# Fitting a nanobody to an HTH LytTR-type domain protein

The target, an HTH LytTR-type domain-containing protein from Emergencia timonensis: MIHILILCKEKKDIAVLSDSICRCVEDSLCLISTVDPEEAKTIITRREITFDLFILGVRLGKRSGYIMEKMIRQYHIYKQTPILFVTEESYNLIGFPPLATFQAYKRCNYLSLPLDKIDIQAKVSLYLDAIADRQRQNEESRRCLDLKGSGGIEKVPLKSILYLEIQNKTCSIYTLQGKYIVKRTSLIRVLEEICSDDVIRCHRFFAVNIKNIDFVERHDSRIWYLHLKGTNQTCPASRVYLKDILPFA

The starting nanobody: QVQLQESGGGLVQAGGSLRVSCAASGRTSIINDMAWFRQAPGKEREFLAAMTILGITNYGDSVRGRFTISRDYAKNSVDLQLDGLRPEDTAVYYCAASFLYTSSTAEEEYDYWGQGTQVTVSS

Computed backbone of the complex, before any changes:
Amino acid sequence: MIHILILCKEKKDIAVLSDSICRCVEDSLCLISTVDPEEAKTIITRREITFDLFILGVRLGKRSGYIMEKMIRQYHIYKQTPILFVTEESYNLIGFPPLATFQAYKRCNYLSLPLDKIDIQAKVSLYLDAIADRQRQNEESRRCLDLKGSGGIEKVPLKSILYLEIQNKTCSIYTLQGKYIVKRTSLIRVLEEICSDDVIRCHRFFAVNIKNIDFVERHDSRIWYLHLKGTNQTCPASRVYLKDILPFA
Amino acid sequence: QVQLQESGGGLVQAGGSLRVSCAASGRTSIINDMAWFRQAPGKEREFLAAMTILGITNYGDSVRGRFTISRDYAKNSVDLQLDGLRPEDTAVYYCAASFLYTSSTAEEEYDYWGQGTQVTVSS
């Protein structure tokens, strides 16, 4: 199943994109389309669907498609996902990027208004192999984490991670399989090694797997407790991080 | 081009139950939201229920707790289970679909419509 998100200001442009893409994608296809950047942000942050391609209007009223790109690129799974921008400007004027941005250019391209069916189909087809490679890589790289256990290196499924706690440069990784320790580290370094959009910081000293939150308990205006599936354990969450967690609870 | 076909309408006694179904065909990969509306004679079309491509449901106030929407994404179909039916529920029931993801319940936001199925509730 190929999943594509389309966000454009004009319904007529979405209609042309949808028609053109349906004609050139032979496999199972799901197009999610909206004119509203806030709806698109909600769809992306819920992460019930992993998108293989984003098509973003550059002008979205008071918002910019480039701001939406920056938000998308904060997710590890989307760092290499192709984005097609829809713009009134000539893509020749947008750029001859410096060599340092060449890799970003390969992950991004442009469609000029008025939209051309042949151009849409050519550029979508260009990404089909990249989409298949991204799907294969994401499945393989996100199954397990290698952690030192009592009997040596153990493969710990990322889905089994409950929460992380950092204390005195030592990170405790709590999982359904047990507790693992990583010494001489920081929460940020452990989160980078995990490389999962599901394991996010929820407190200065804690991170949680949002897929394993059962329910959220409010204690006061500043502190919530995250109750975790399959255990009686809880993980504290602070107000500063709560907006990143609540859509998943 | 999306075509919608309703089925399952008919005559039922007050307090009874009925299930109406809607099957989508054609370019179903562009369907985001599916919804049910109804229209009684001499009245405006009324929103009953919707389900998005993400499984989020919305119900009209007059039917909340009595009607249940369900959707089969593989078959591109949407059903409405009508429970606790009353004579005032008598109407033509319409299936609708949108190619945009939207939170709106307004009929103007739906691009594709079925021909409707008659539900008649006798006292």
């Amino acid at each position: 199943m190929i999943h594509i998100l389309i966000l454009c200001k004009e319904k007529k442009d979405i209609a042309v994109l949808s028609d053109s893409i349906c004609r050139c994608v032979e496999d199972s296809l799901c197009l999610i389309s909206t004119v509203d950047p806030e709806e698109a942000k909600t769809i992306i942050t819920r992460r019930e669907i992993t998108f293989d391609l984003f098509i973003l209007g550059v002008r979205l009223g008071k918002r910019s498609g480039y701001i939406m790109e920056k938000m998308i690129r904060q997710y590890h799974i989307y760092k290499q996902t192709p984005i097609l921008f829809v713009t009134e400007e000539s893509y020749n004027l947008i750029g001859f990027p410096p060599l340092a941005t060449f890799q970003a250019y390969k992950r991004c391209n442009y469609l000029s208004l008025p939209l051309d069916k042949i151009d849409i189909q050519a550029k979508v087809s260009l990404y089909l192999d990249a989409i298949a490679d991204r799907q294969r890589q994401n499945e393989e790289s996100r199954r397990c984490l290698d952690l030192k256990g009592s009997g040596g290196i153990e493969k710990v499924p990322l889905k089994s991670i409950l929460y992380l706690e950092i204390q005195n440069k030592t990170c405790s990784i709590y999982t359904l399989q047990g507790k693992y320790i990583v010494k001489r580290t920081s929460l940020i370094r452990v989160l980078e090694e995990i490389c999962s959009d599901d394991v996010i910081r929820c407190h200065r000293f804690f991170a949680v797997n949002i897929k394993n939150i059962d329910f959220v308990e409010r204690h006061d205006s500043r502190i919530w407790y995250l109750h975790l599936k399959g255990t009686n354990q809880t993980c504290p969450a602070s107000r500063v991080y709560l907006k990143d967690i609540l859509p998943f609870a | 081009q999306v075509q919608l076909q309703e089925s399952g309408g008919g005559l039922v006694q007050a307090g009874g139950s009925l299930r109406v179904s809607c099957a989508a065909s054609g370019r179903t990969s562009i369907i985001n939201d599916m919804a049910w509306f109804r229209q009684a004679p001499g009245k405006e079309r009324e929103f009953l229920a919707a389900m998005t491509i993400l499984g989020i449901t919305n119900y009209g106030d007059s039917v909340r707790g009595r009607f249940t929407i369900s959707r089969d994404y593989a078959k591109n179909s949407v059903d409405l289970q009508l429970d606790g039916l009353r004579p005032e529920d008598t109407a033509v029931y319409y299936c609708a679909a949108s190619f945009l993801y939207t939170s709106s319940t307004a009929e103007e936001e739906y691009d594709y419509w079925g021909q409707g199925t008659q539900v008649t509730v006798s006292s």

The site combines a target strand, Leu29 to Thr34, with helical surfaces bearing Lys11 to Arg23 on one hand and Glu39 and Ile43 on the other. The nanobody's CDR1 and CDR3 hydrogen-bond to the strand's backbone, while CDR2 meets hydrophobic side chains.

Every structure and binding change here is computed, with no measurement to confirm it. Numbering is sequential along each chain rather than by an antibody scheme. Substitutions are always in the nanobody, and the incumbent is the best design so far.

## 1. Leu54Phe and Leu100Tyr

What if two leucines become aromatic? The pair is predicted to be very harmful, leaving no reliable pose. In the incumbent, Leu54 of CDR2 rests on target Ile43 and Ile49, and Leu100 of CDR3 on target Lys11, Ile14 and Ser33. Either ring may be too bulky.

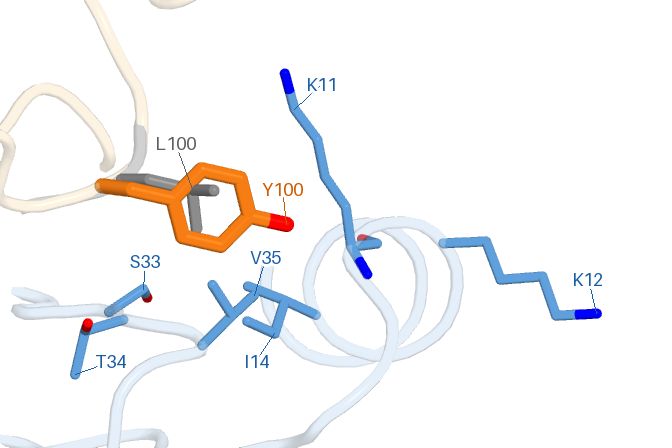
Leu100Tyr overlaid on the incumbent's pose near target Lys11, Ile14 and Ser33, with the old side chain gray, the new orange and the target blue. In every panel, a dashed line is a polar contact in that particular model; the description keeps to bonds found in a majority of the models.

## 2. Ser29Ile and Leu100Thr

How do Ser29Ile and Leu100Thr fare together? Predicted affinity decreases sharply, and the model cannot place the nanobody confidently. Ser29 of CDR1 touches target Leu29 and pairs backbones with target Leu31. Isoleucine might crowd that pairing, or threonine might offer target Ile14 too little hydrophobic surface.

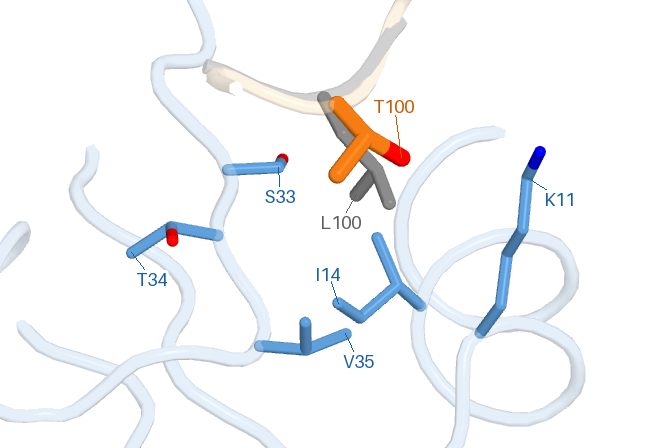
Leu100Thr on the incumbent's pose, near target Lys11, Ile14 and Ser33.

## 3. Arg27Tyr

What does tyrosine do in place of CDR1's Arg27? It is predicted to be beneficial, and this mutant becomes the incumbent. Arginine formed a salt bridge with target Asp19 but sat near the equally positive target Arg23. Tyrosine lies against target Cys22 and Arg23, while nanobody Ile30 gains contact with target Ser18 and Cys22. Better packing and relief from repulsion apparently outweigh the salt bridge.

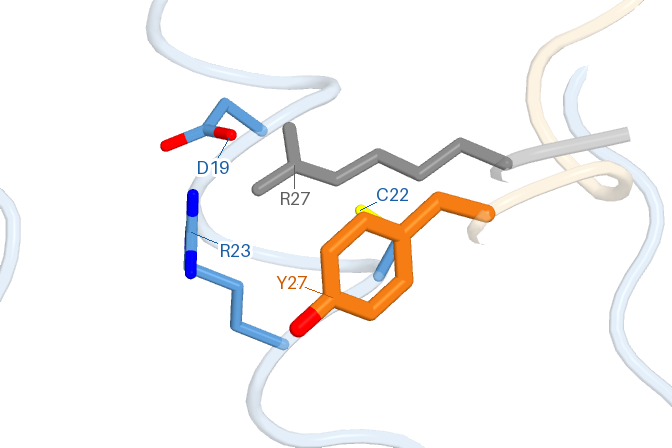
Arg27Tyr beside target Asp19, Cys22 and Arg23.

## 4. Leu54Asn

Can asparagine replace Leu54? This is predicted to be severely damaging, and no trustworthy pose emerges. Asparagine is close to leucine in size but polar, so it probably makes a poor partner for target Ile43 and Ile49.

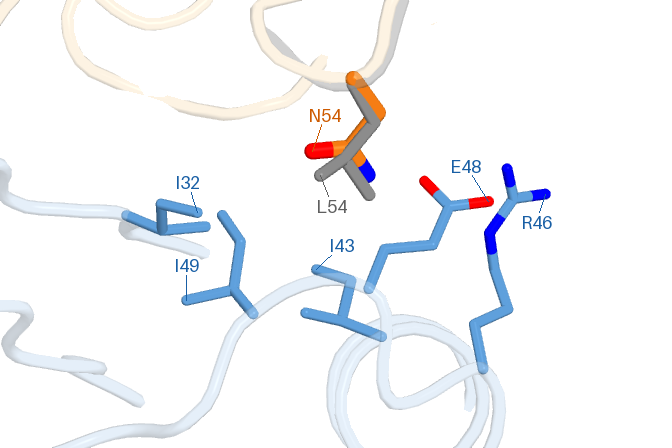
Leu54Asn on the incumbent's pose, near target Ile43 and Ile49.

## 5. Ile30Thr and Asn32Gln

What follows from Ile30Thr and Asn32Gln in CDR1? Together they are predicted to be strongly deleterious, with the binding mode left uncertain. Threonine could weaken Ile30's packing against target Ser18 and Cys22. Asn32 hydrogen-bonds to the backbone of target Leu31 and Ser33, which the longer glutamine could overshoot.

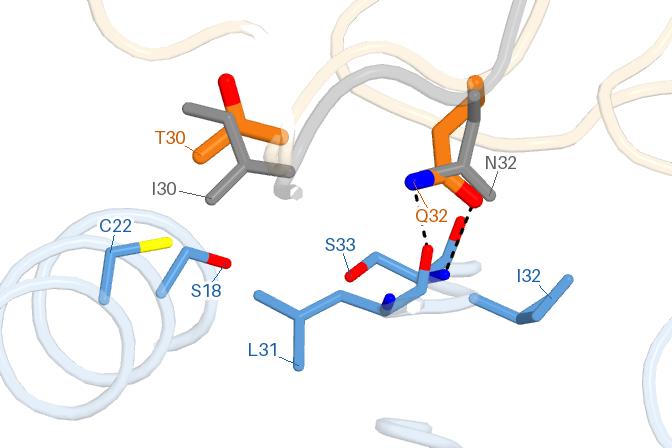
Ile30Thr and Asn32Gln with target Ser18, Cys22, Leu31 and Ser33.

## 6. Tyr27Trp and Phe99Leu

Suppose one ring grows and another is removed: what then? The combination is predicted to be neutral, so the incumbent stays. Trp27 retains target Cys22 and Arg23 and adds Asp19, while Leu99 in CDR3 keeps phenylalanine's contacts with target Lys11, Ile14 and Ala15. Nanobody Ser29 gains a hydrogen bond to target Leu29's backbone and Leu100 reaches target Val35, but Ile30 loses target Cys22. Gains and losses may cancel.

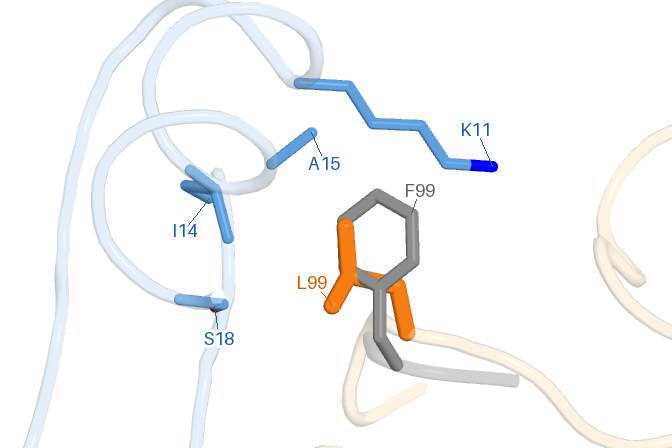
Phe99Leu beside target Lys11, Ile14 and Ala15.

## 7. Tyr27Ile and Phe99Leu

And if Leu99 is paired with isoleucine at 27? Predicted affinity decreases steeply. Ile27 touches only target Cys22, and Leu99 only target Ala15, while the nanobody's Ile30 again loses Cys22 and its Leu100 gains Val35. This mutant differs from the last only at 27, suggesting that a broad ring there supports the wider interface.

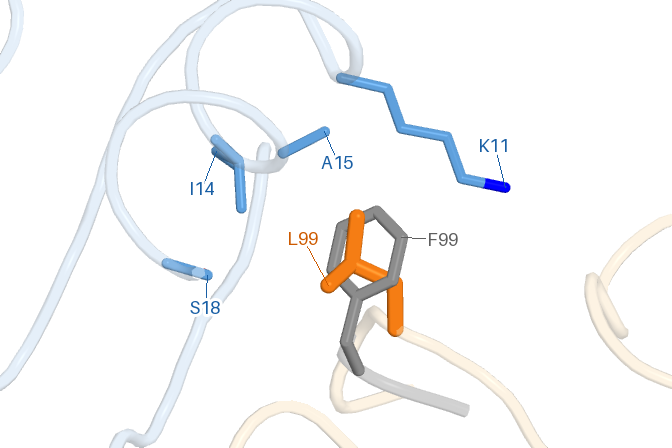
Phe99Leu in this mutant, with target Lys11, Ile14 and Ala15.

## 8. Tyr27Arg and Ile30Val

What happens when arginine returns alongside Ile30Val? The result is predicted to be harmful. Arg27 recovers its salt bridge with target Asp19, but also its closeness to the positive target Arg23. The shorter Val30 only grazes target Ser18, Cys22 and Leu31. Both may contribute.

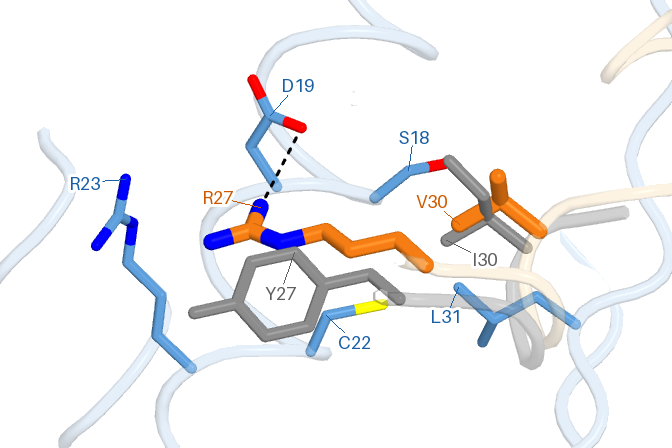
Tyr27Arg and Ile30Val with target Ser18, Asp19, Cys22 and Arg23.

## 9. Tyr101His

How does histidine serve at CDR3 position 101? It is predicted to be highly damaging. Like tyrosine, it pairs backbones with target Ser33 and packs against target Glu39 and Ile43, and it even adds a hydrogen bond to Glu39. These contacts do not explain the loss, though burying a more polar ring may be costly.

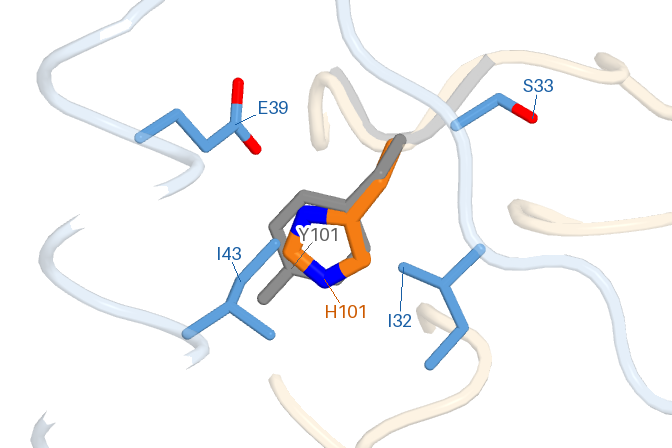
Tyr101His with target Ser33, Glu39 and Ile43.

## 10. Asn32Asp

Does it matter if Asn32 becomes aspartate? The substitution is predicted to be very deleterious, and no convincing pose is found. Asparagine's amide can donate hydrogen bonds to the target backbone at Leu31 and Ser33. Aspartate has a similar shape but cannot donate, and its charge would likely repel backbone carbonyls.

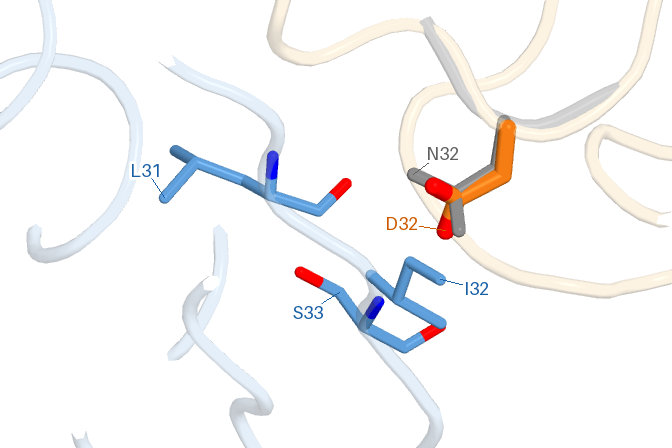
Asn32Asp on the incumbent's pose, near target Leu31 and Ser33.

## 11. Phe99Ile and Leu100Ile

What about adjacent isoleucines in CDR3? They are predicted to be advantageous, giving a new incumbent. Ile99 keeps target Lys11, Ile14 and Ala15, while Ile100 keeps Lys11 and Ile14 but leaves Ser33. Nanobody Glu109 gains a backbone hydrogen bond with target Lys11, and Ser29 loses its own with target Leu31. The branched side chains may seat the loop better, though neither can be credited alone.

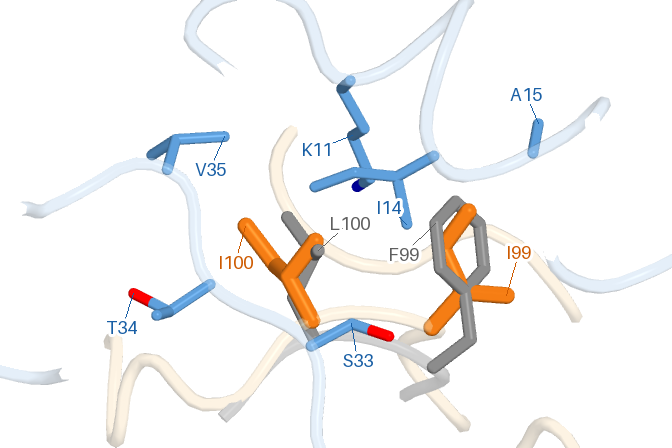
Phe99Ile and Leu100Ile with target Lys11, Ile14, Ala15 and Ser33.

## 12. Asn58Glu and Ile99Phe

What if phenylalanine returns at 99, with Asn58Glu in CDR2? Predicted affinity decreases. Neither residue at 58 makes lasting contact, and Phe99 touches the same target residues as Ile99. Nanobody Ser29 regains its bond with target Leu31, but Glu109 loses its bond with target Lys11. That hints that isoleucine positions CDR3 better, although the added charge could also matter.

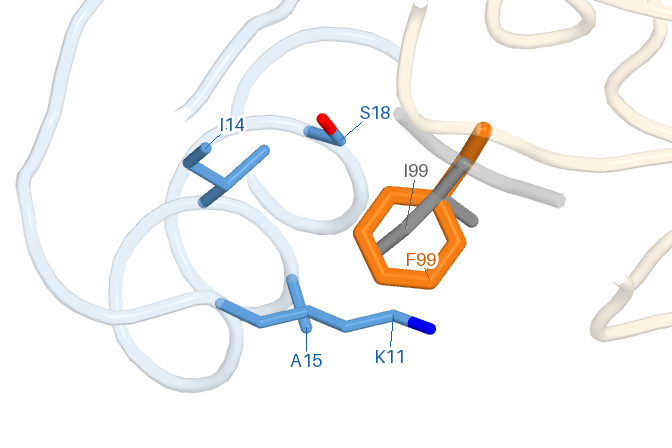
Ile99Phe beside target Lys11, Ile14 and Ala15.

## 13. Ser98Asp and Tyr110His

How does CDR3 take Ser98Asp with Tyr110His? The pair is predicted to be very harmful, with no dependable pose. Both original residues merely brush target Lys11, so lost contacts explain little. Aspartate might attract that lysine, but either substitution could disturb the loop's shape.

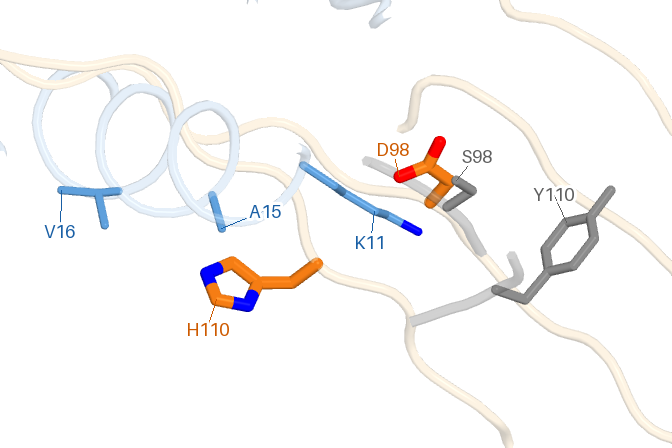
Ser98Asp and Tyr110His on the incumbent's pose, near target Lys11 and Ala15.

## 14. Tyr101Met and Ser103His

What comes of Tyr101Met with Ser103His? This is predicted to be helpful, and the mutant takes over as incumbent. Met101 keeps the backbone bond with target Ser33 and packing on target Glu39, but gives up target Ile43. His103 hydrogen-bonds to Glu39, where serine had no steady contact. Nanobody Asn32 and Ile100 also settle against target Ser33. The new bond, the closer fit or both may be responsible.

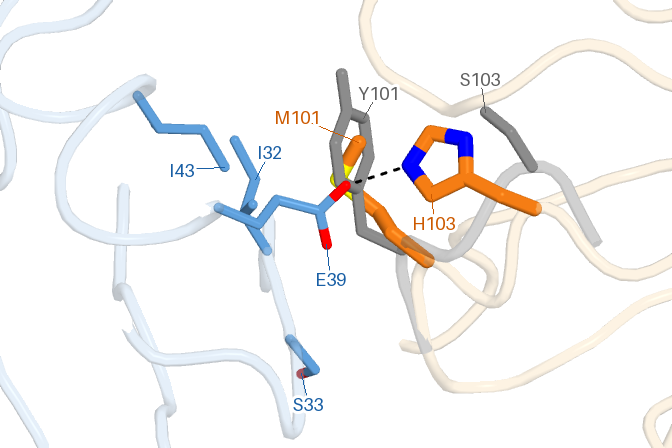
Tyr101Met and Ser103His with target Ser33, Glu39 and Ile43.

## 15. Met101Phe

How does phenylalanine compare with Met101? It is predicted to be deleterious. The ring preserves methionine's contacts and reaches target Ile43, but nanobody Asn32 no longer packs against target Ser33. Flexible methionine may let its neighbours sit closer to the strand.

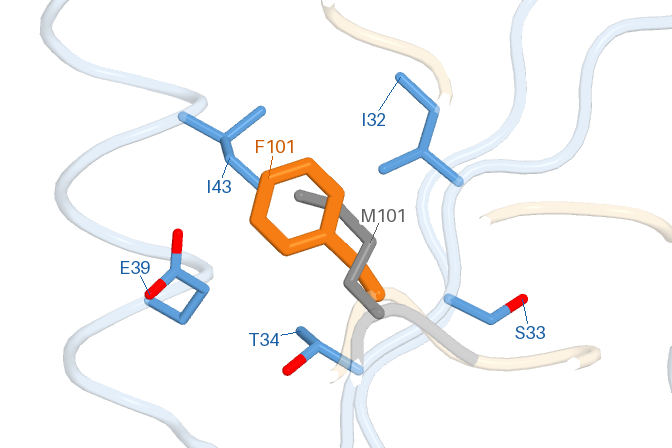
Met101Phe with target Ser33, Glu39 and Ile43.

## What the target wants

The best design is mutant 14, carrying Arg27Tyr, Phe99Ile, Leu100Ile, Tyr101Met and Ser103His. Its modelled interface is confident, and its predicted binding is far better than the starting nanobody's.

Its sequence: QVQLQESGGGLVQAGGSLRVSCAASGYTSIINDMAWFRQAPGKEREFLAAMTILGITNYGDSVRGRFTISRDYAKNSVDLQLDGLRPEDTAVYYCAASIIMTHSTAEEEYDYWGQGTQVTVSS

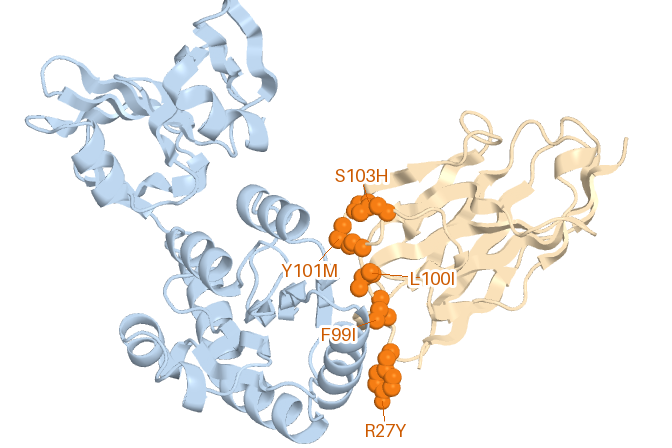
The final complex, with the target pale blue, the nanobody pale orange and the substituted side chains as orange spheres.

Along the target strand, the predictions favor an Asn32 amide and backbone pairing from nanobody positions 29 and 101, both present in the final model. They favor an aromatic ring at 27 against target Cys22 and Arg23, with Ile30 beside it, and hydrophobic Ile53 and Leu54 against target Ile32 and Ile43.

In CDR3, they favor isoleucines at 99 and 100 around target Lys11 and Ile14, with nanobody Glu109 and Asp111 bonding to that lysine. Near target Glu39, they favor flexible Met101 accompanied by hydrogen-bonding His103.

They argue against arginine or isoleucine at 27, aspartate at 32, asparagine at 54, and histidine or phenylalanine at 101. Substitutions that lost only in pairs, including tyrosine or threonine at 100, remain suspect but cannot be blamed individually.